Editing a nanobody against a DUF3127 domain protein

The starting design is a nanobody modelled against a DUF3127 domain-containing protein from unclassified Candidatus Gastranaerophilales. Every structure and change in binding here comes from prediction, with nothing measured in the lab.

Target, possibly one domain of the protein: MAQTVAATPLSIVDSPKTYLNKTVIMKAKFDKFSTLGLDYKPAFKSSDDYISFLIKRDDTTHDIPLSEMKLFLKRDLAEKFIDLKTDDEIEIKGKVFSDALGDAWIDVSELKIIKKAPETKKN

Starting binder: EVQLVESGGGLVQAGGSLRLSCAASGSVSKLFIMGWYRQAPGKQRVVVASIAGDGYTEYSNSVKGRFTISRDNAKNTVYLQMNSLKPEDTAVYYCWLMLSIRTDYWGQGTQVTVSS

Computed backbone of the complex, before any changes:
Amino acid sequence: MAQTVAATPLSIVDSPKTYLNKTVIMKAKFDKFSTLGLDYKPAFKSSDDYISFLIKRDDTTHDIPLSEMKLFLKRDLAEKFIDLKTDDEIEIKGKVFSDALGDAWIDVSELKIIKKAPETKKN
Amino acid sequence: EVQLVESGGGLVQAGGSLRLSCAASGSVSKLFIMGWYRQAPGKQRVVVASIAGDGYTEYSNSVKGRFTISRDNAKNTVYLQMNSLKPEDTAVYYCWLMLSIRTDYWGQGTQVTVSS
Repeated sequence: MAQTVAATPLSIVDSPKTYLNKTVIMKAKFDKFSTLGLDYKPAFKSSDDYISFLIKRDDTTHDIPLSEMKLFLKRDLAEKFIDLKTDDEIEIKGKVFSDALGDAWIDVSELKIIKKAPETKKN
Repeated sequence: EVQLVESGGGLVQAGGSLRLSCAASGSVSKLFIMGWYRQAPGKQRVVVASIAGDGYTEYSNSVKGRFTISRDNAKNTVYLQMNSLKPEDTAVYYCWLMLSIRTDYWGQGTQVTVSS
């Protein structure tokens, strides 16, 4: 059985080849569900079966997603997390299956909510 | 309960432009993600562009820099401005709305044909 490597999102995107074909576990702030990277043939995950999500960068004061990391969840698994909100703290476990475009492409197998973000007023 | 109606397809020369529109009607709350898919003959339907409720956009690599997605929340309408069209952009384009992770709605499709 492959061992899980604990890592930070920034270390993975800085050197995706180092983690290629390894299972990683990391903590991050959830941003939003997205179509990022879906249906891209060189690192294919079908949008019929998957949805992607974004996490926030933590190396800048701007509220920008970490787009160098393509994170994919099967839609059946993602349904369990429909209540995820921006800034919720999550733990992500997944396999880095490609370094296409010099990015980290991760097939997420487990997701845990560590801490819910404080409620933010909406207009 | 939600209906999506596309318009704006047609025949255009390579290098030309088209603007697709999609109006959503029915029981629509704040939208999670809307966008466009396309299906070329004999190919799987693939995502082209999407726009989230907060205005965040994503594009497939094949259309980045040429296509622009936008939305008018007051009209529940999404637009796809397609510039610098190529023959490989020829496909049926489908409007798509993901209301929740388990609920997708699809339009009937509009043909875009780009001649060389």

Residues are numbered sequentially along each chain, without an antibody scheme. The binder's framework lies against the target's loop at T35 to D39, CDR2 reaches target K32, T35 and L36, and CDR3 meets target F33, I51 and the helix carrying R75 and E79. Each round edits the binder and compares it with the reference, the best design so far.

Q: Is predicted binding gained or reduced with D54T and E58I?

A: Greatly reduced. In the reference, binder D54 forms a salt bridge with target K32, and binder E58 rests on target L36. Both acids are gone, and the variant has no reliable placement.

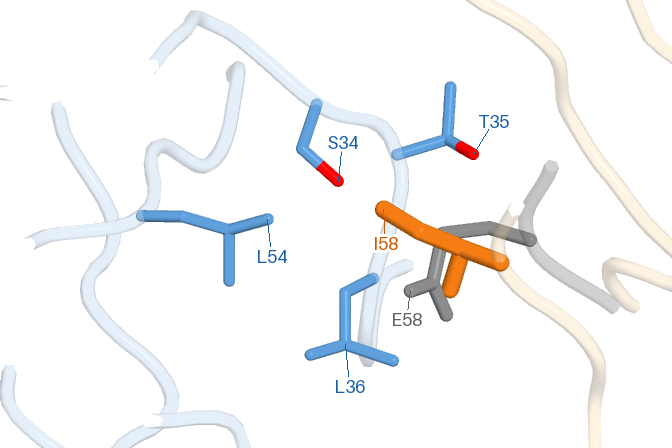
E58I near target S34, T35 and L36, with the old side chain gray, the new one orange and target residues blue. Here and below, any dashes link polar atoms that lie close in one sampled model; the discussion ignores those that don't recur across predictions.

Q: Is the S50G, D104N variant predicted to out-bind the reference?

A: No, it falls far short. Glycine lacks the hydroxyl that binder S50 offers target T35, and asparagine lacks the charge that pairs CDR3's D104 with target R75. Either loss might explain the uncertain docking.

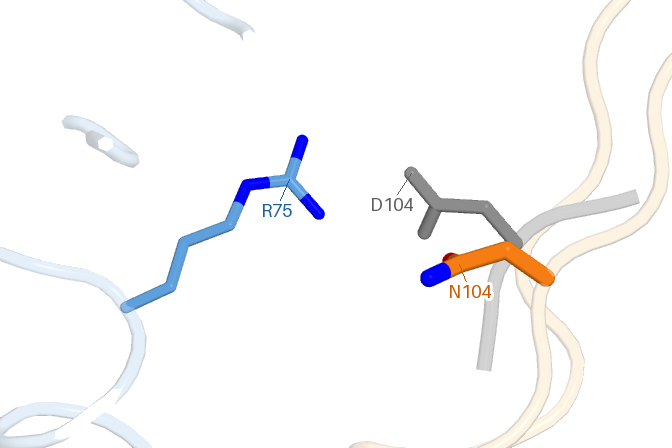
D104N beside target R75, overlaid on the reference pose.

Q: Do M98D, I101M and R102G improve predicted binding?

A: No, they are a large regression. Binder M98 touches target I51, I101 nestles among target F33, A78, E79 and I82, and R102 pairs with target E79. An acid beside a hydrophobic patch and a lost salt bridge plausibly contribute, but no dependable complex emerges to check.

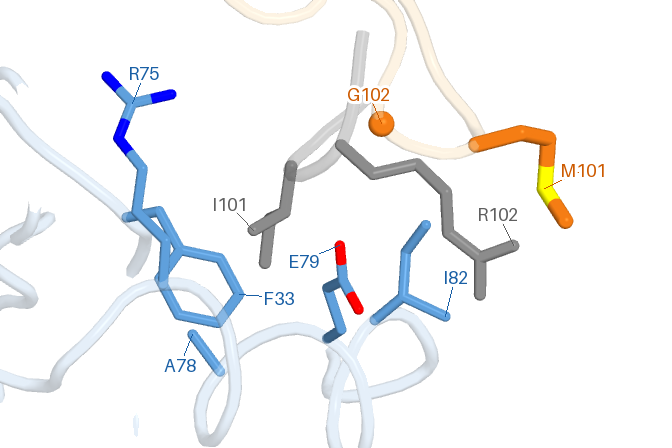
I101M and R102G near target F33, A78 and E79, overlaid on the reference pose.

Q: Are S50M, M98W and I101S deleterious to predicted binding?

A: Yes, severely, leaving the pose unresolved. Methionine cannot replace binder S50's hydroxyl, tryptophan adds bulk by target I51, and serine offers target F33 little nonpolar surface.

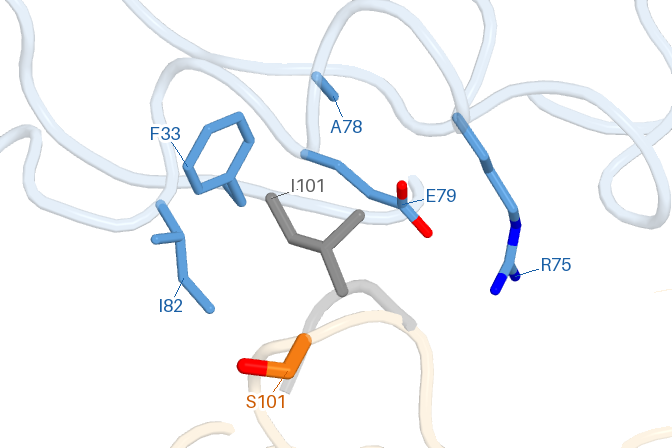
I101S near target F33, A78 and I82, overlaid on the reference pose.

Q: With I33H, E58Y and D104F, does predicted binding rise or fall?

A: It falls sharply. Binder I33, in CDR1, only grazes target F33 and S34, while the other edits put rings where acids met target L36 and R75. Without a trustworthy structure, the cause stays open.

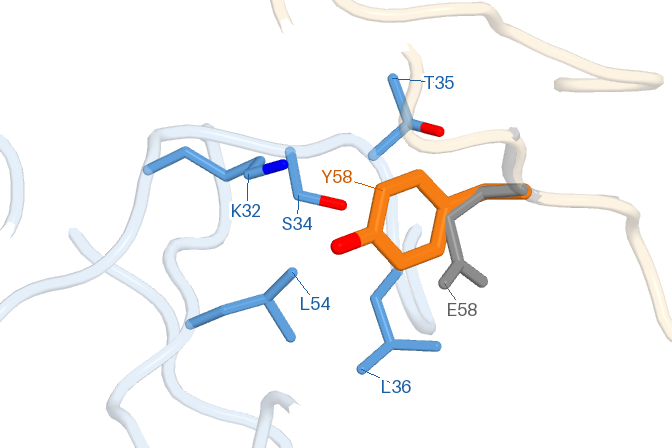
E58Y near target S34, T35 and L36, overlaid on the reference pose.

Q: Can I33Y, D54N and Y56W beat the reference in the prediction?

A: No, they trail badly and find no settled position. Binder Y56 lies against target K32 and L54. Enlarging it and I33 may crowd the interface, while D54N removes the charge facing that lysine.

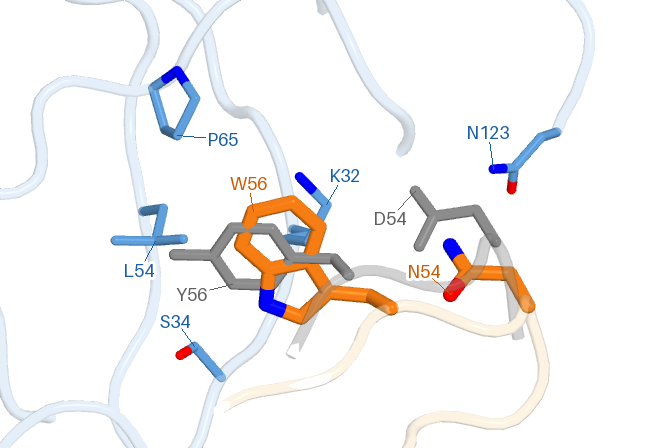
Y56W and D54N near target K32, S34 and L54.

Q: Is the S50G, Y56F variant a computed improvement?

A: No, a major step back, with uncertain placement. Each edit removes a hydroxyl. Binder S50's bonds to target T35, whereas Y56 contributes packing that phenylalanine could keep, so S50G is the likelier suspect, though it is not tested alone.

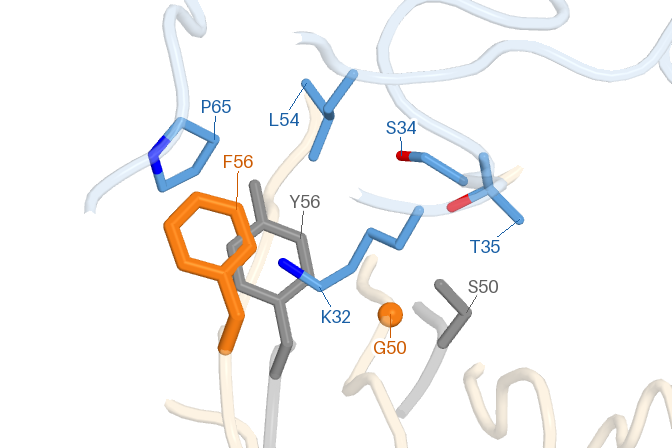
Y56F and S50G near target K32, T35 and L54.

Q: Are E58M and M98V expected to harm binding?

A: Yes, heavily. Methionine might seem a good neighbor for target L36, but it removes a charge, and the shorter valine may not reach target I51. No convincing pose is available to test either idea.

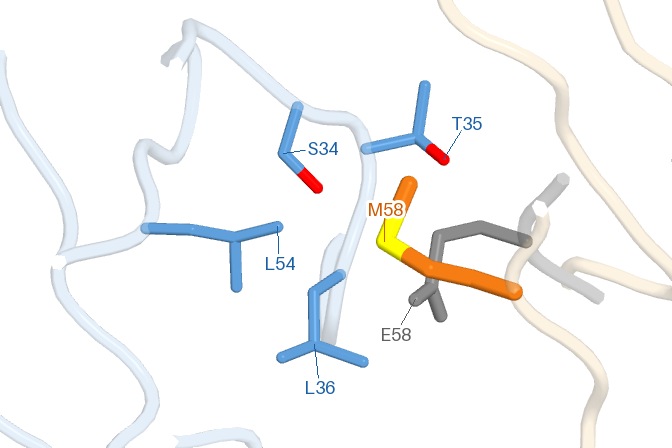
E58M near target S34, T35 and L36.

Q: Do D54I, Y56V and I101V add to predicted binding or reduce it?

A: They reduce it drastically, and the docking is unreliable. Target K32 loses both its acidic partner and its aromatic neighbor, while the binder offers one carbon fewer to the patch around target F33.

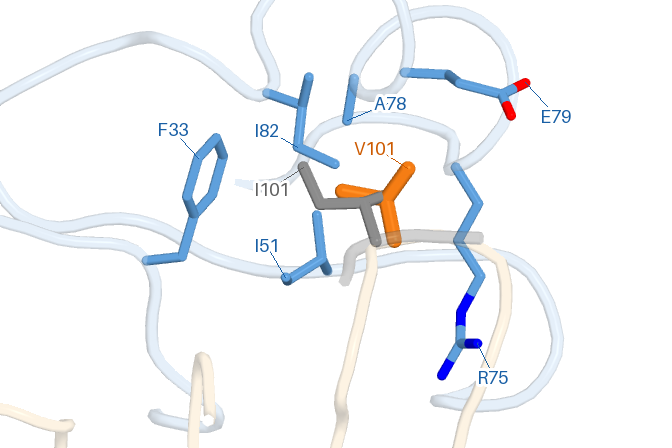
I101V near target F33, I51, A78 and E79.

Q: Should the I33V, D104K variant out-bind the reference, by computation?

A: No, it lags far behind, with no clear pose. Valine trims a marginal contact, but lysine puts a positive charge opposite target R75. Repulsion replacing a salt bridge is the more plausible cause.

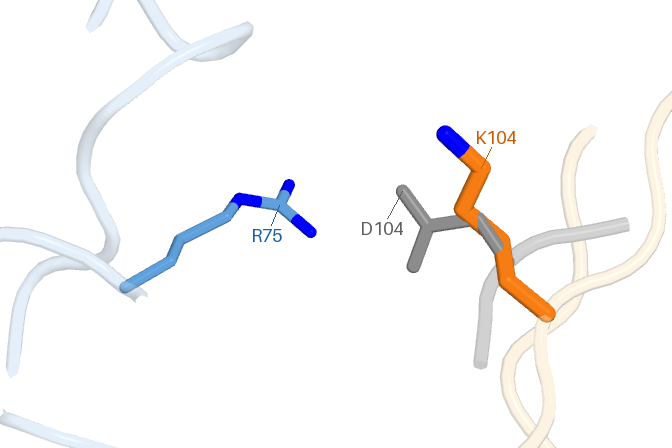
D104K beside target R75, overlaid on the reference pose.

Q: Do D54G, Y56N and E58D make a better predicted binder?

A: No, a worse one, though it still docks. Binder G54 loses the salt bridge, and N56 touches target K32 but no longer L54. Binder D58 stays on target L36 and adds a hydrogen bond to S34, while I101 gains contacts with target I51 and E79. The losses apparently outweigh these gains.

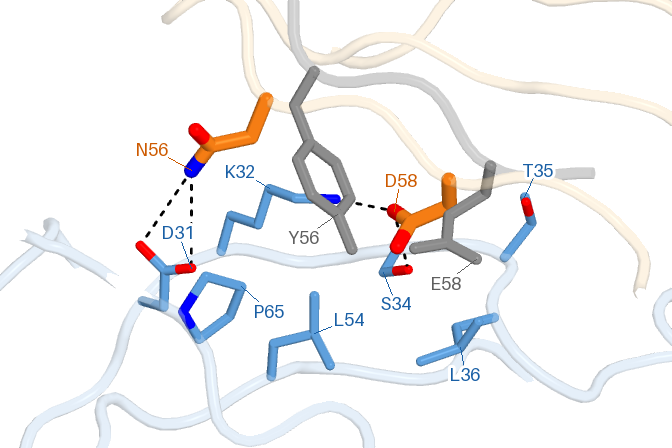
E58D and Y56N near target K32, S34, L36 and L54.

Q: Is pairing Y56V with E58I detrimental in the model?

A: Yes, strongly. The ring on target K32 and L54 and the acid by target L36 both go. Every variant lacking an acid at binder position 58 has lost its pose, this one included, which suggests that charge matters, although other edits always accompany it.

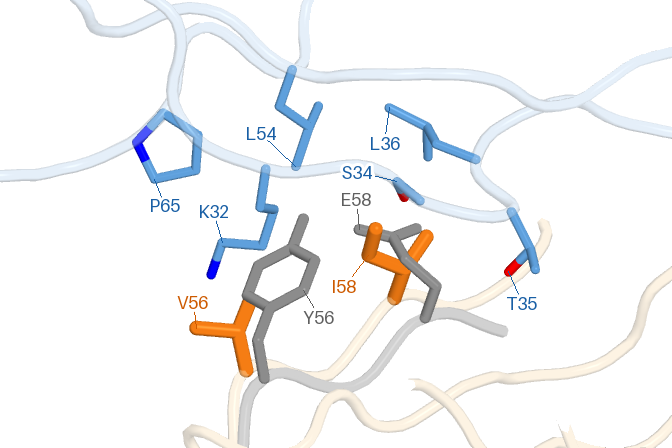
E58I and Y56V near target K32, L36 and L54.

Q: Is predicted binding gained or lost with A52S and L99A?

A: Gained, and this variant becomes the reference. Neither position, in CDR2 and CDR3 respectively, touches the target consistently before or after, so contacts do not explain the result. A change in loop shape is one possibility.

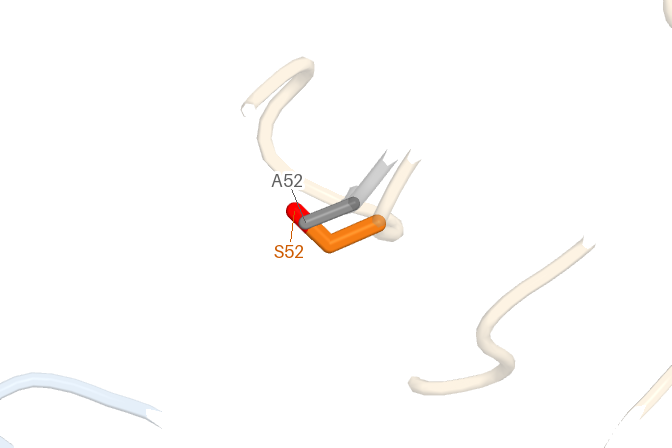
A52S, with no target residue near enough to draw.

Q: Can adding L31F, F32L and M34V outdo the new reference in predicted binding?

A: Yes, and all three CDR1 edits are carried forward. None of the old residues holds a steady contact, and of the new ones only L32 brushes target F33. Binder I33 now packs against target S34, and binder Q44 hydrogen-bonds to target D48. Against that, binder Y37 loses its hydrogen bond to target S47, I101 leaves target R75, and D54 nears the like-charged target D31. The binder seems to reseat a little, with no single edit earning the credit.

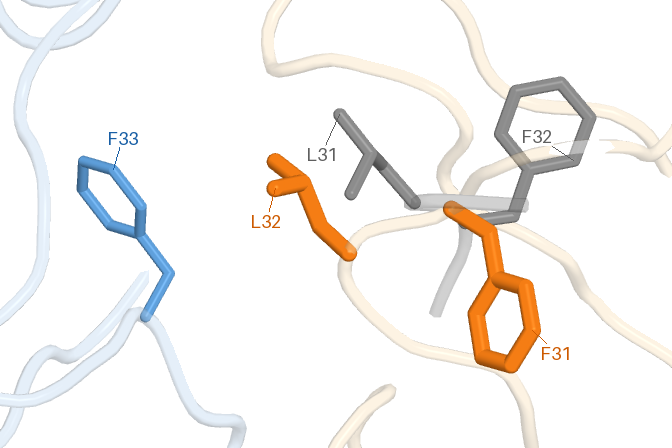
F32L and L31F near target F33.

Q: Do S50T and Y56R represent a predicted improvement?

A: No, a regression. Binder T50 keeps serine's hydrogen bond to target T35. Binder R56 gains a salt bridge with target D31, but sits by the positive K32 and gives up tyrosine's packing on target L54 and P65. That trade may be the cost, though contacts also shift elsewhere.

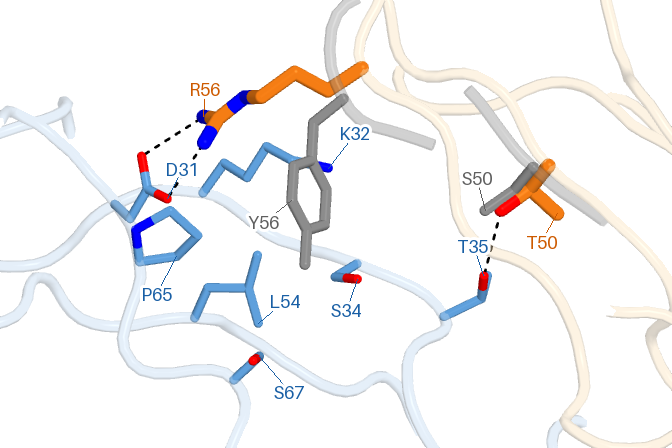
Y56R and S50T near target D31, K32, T35 and L54.

Q: Do I33Y, R102K and D104A damage predicted binding?

A: Yes, badly, and no credible pose remains. Binder I33 now fits against target F33 and S34, where tyrosine may be too large. Lysine keeps the charge by target E79, but alanine removes the salt bridge to target R75.

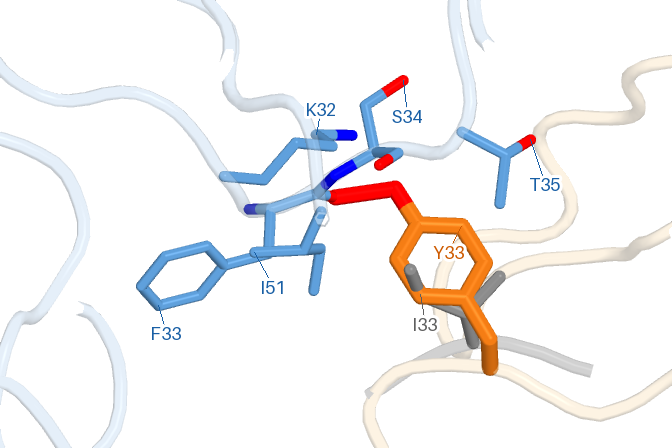
I33Y near target F33, S34 and I51.

Q: Does computed binding go up or down with S50N and R102F?

A: Far down, with the placement in doubt. Asparagine may not reproduce the short hydroxyl link to target T35, and phenylalanine offers target E79 neither charge nor a hydrogen bond.

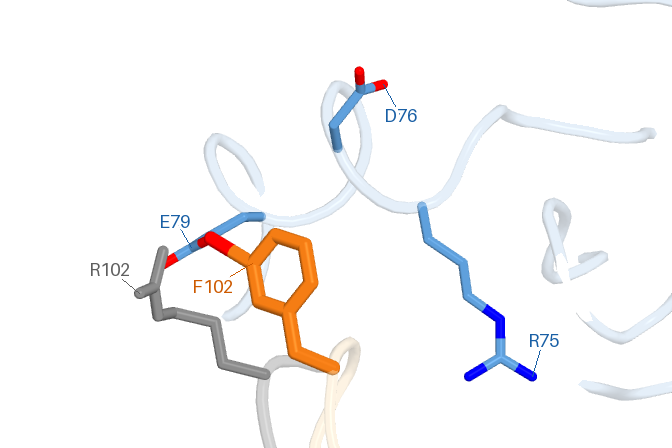
R102F near target R75, D76 and E79.

Q: Is the L32V, S100A, R102H variant expected to out-bind the reference?

A: No, it falls short. Binder V32 packs on target F33, and position 100 still has no steady contact. Where arginine rested on target E79, H102 hydrogen-bonds to target D76, E79 and the backbone of R75. Yet binder I33 leaves target F33 and Q44 loses its bond to target D48. More contacts at one spot do not guarantee a better prediction.

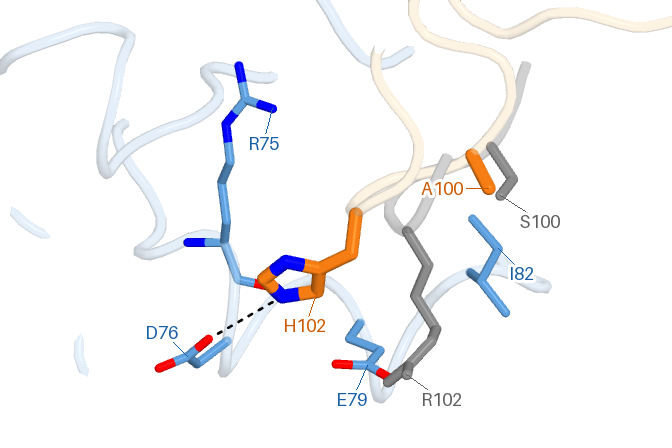
R102H and S100A near target R75, D76 and E79.

The best design carries L31F, F32L, M34V, A52S and L99A. It is predicted to bind far better than the start, with a confidently modelled interface.

Final binder: EVQLVESGGGLVQAGGSLRLSCAASGSVSKFLIVGWYRQAPGKQRVVVASISGDGYTEYSNSVKGRFTISRDNAKNTVYLQMNSLKPEDTAVYYCWLMASIRTDYWGQGTQVTVSS

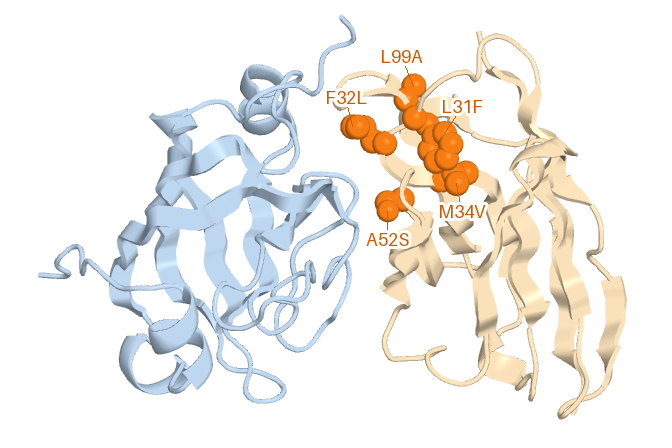
The final complex, with the target pale blue, the binder pale orange and side chains changed from the start as orange spheres.

What does this target want? The predictions favor keeping the central contacts and adjusting their neighbors, since both gains come from positions with no steady contact beforehand. Edits always come in groups, so the preferences at individual positions are inferences.

The favored binder has acids at 54 and 104 for target K32 and R75, another at 58 beside target L36, a serine at 50 for target T35, and a tyrosine at 56 across target K32, L54 and P65. Hydrophobic I33, M98 and I101 cover the patch around target F33 and I51, with R102 against target E79. Binder V46, V47 and W96, never edited, hold the target's T35 to D39 loop. The predictions argue against stripping those acids, putting positive charge opposite target K32 or R75, and swapping the fitted hydrophobic side chains for bulkier or polar ones.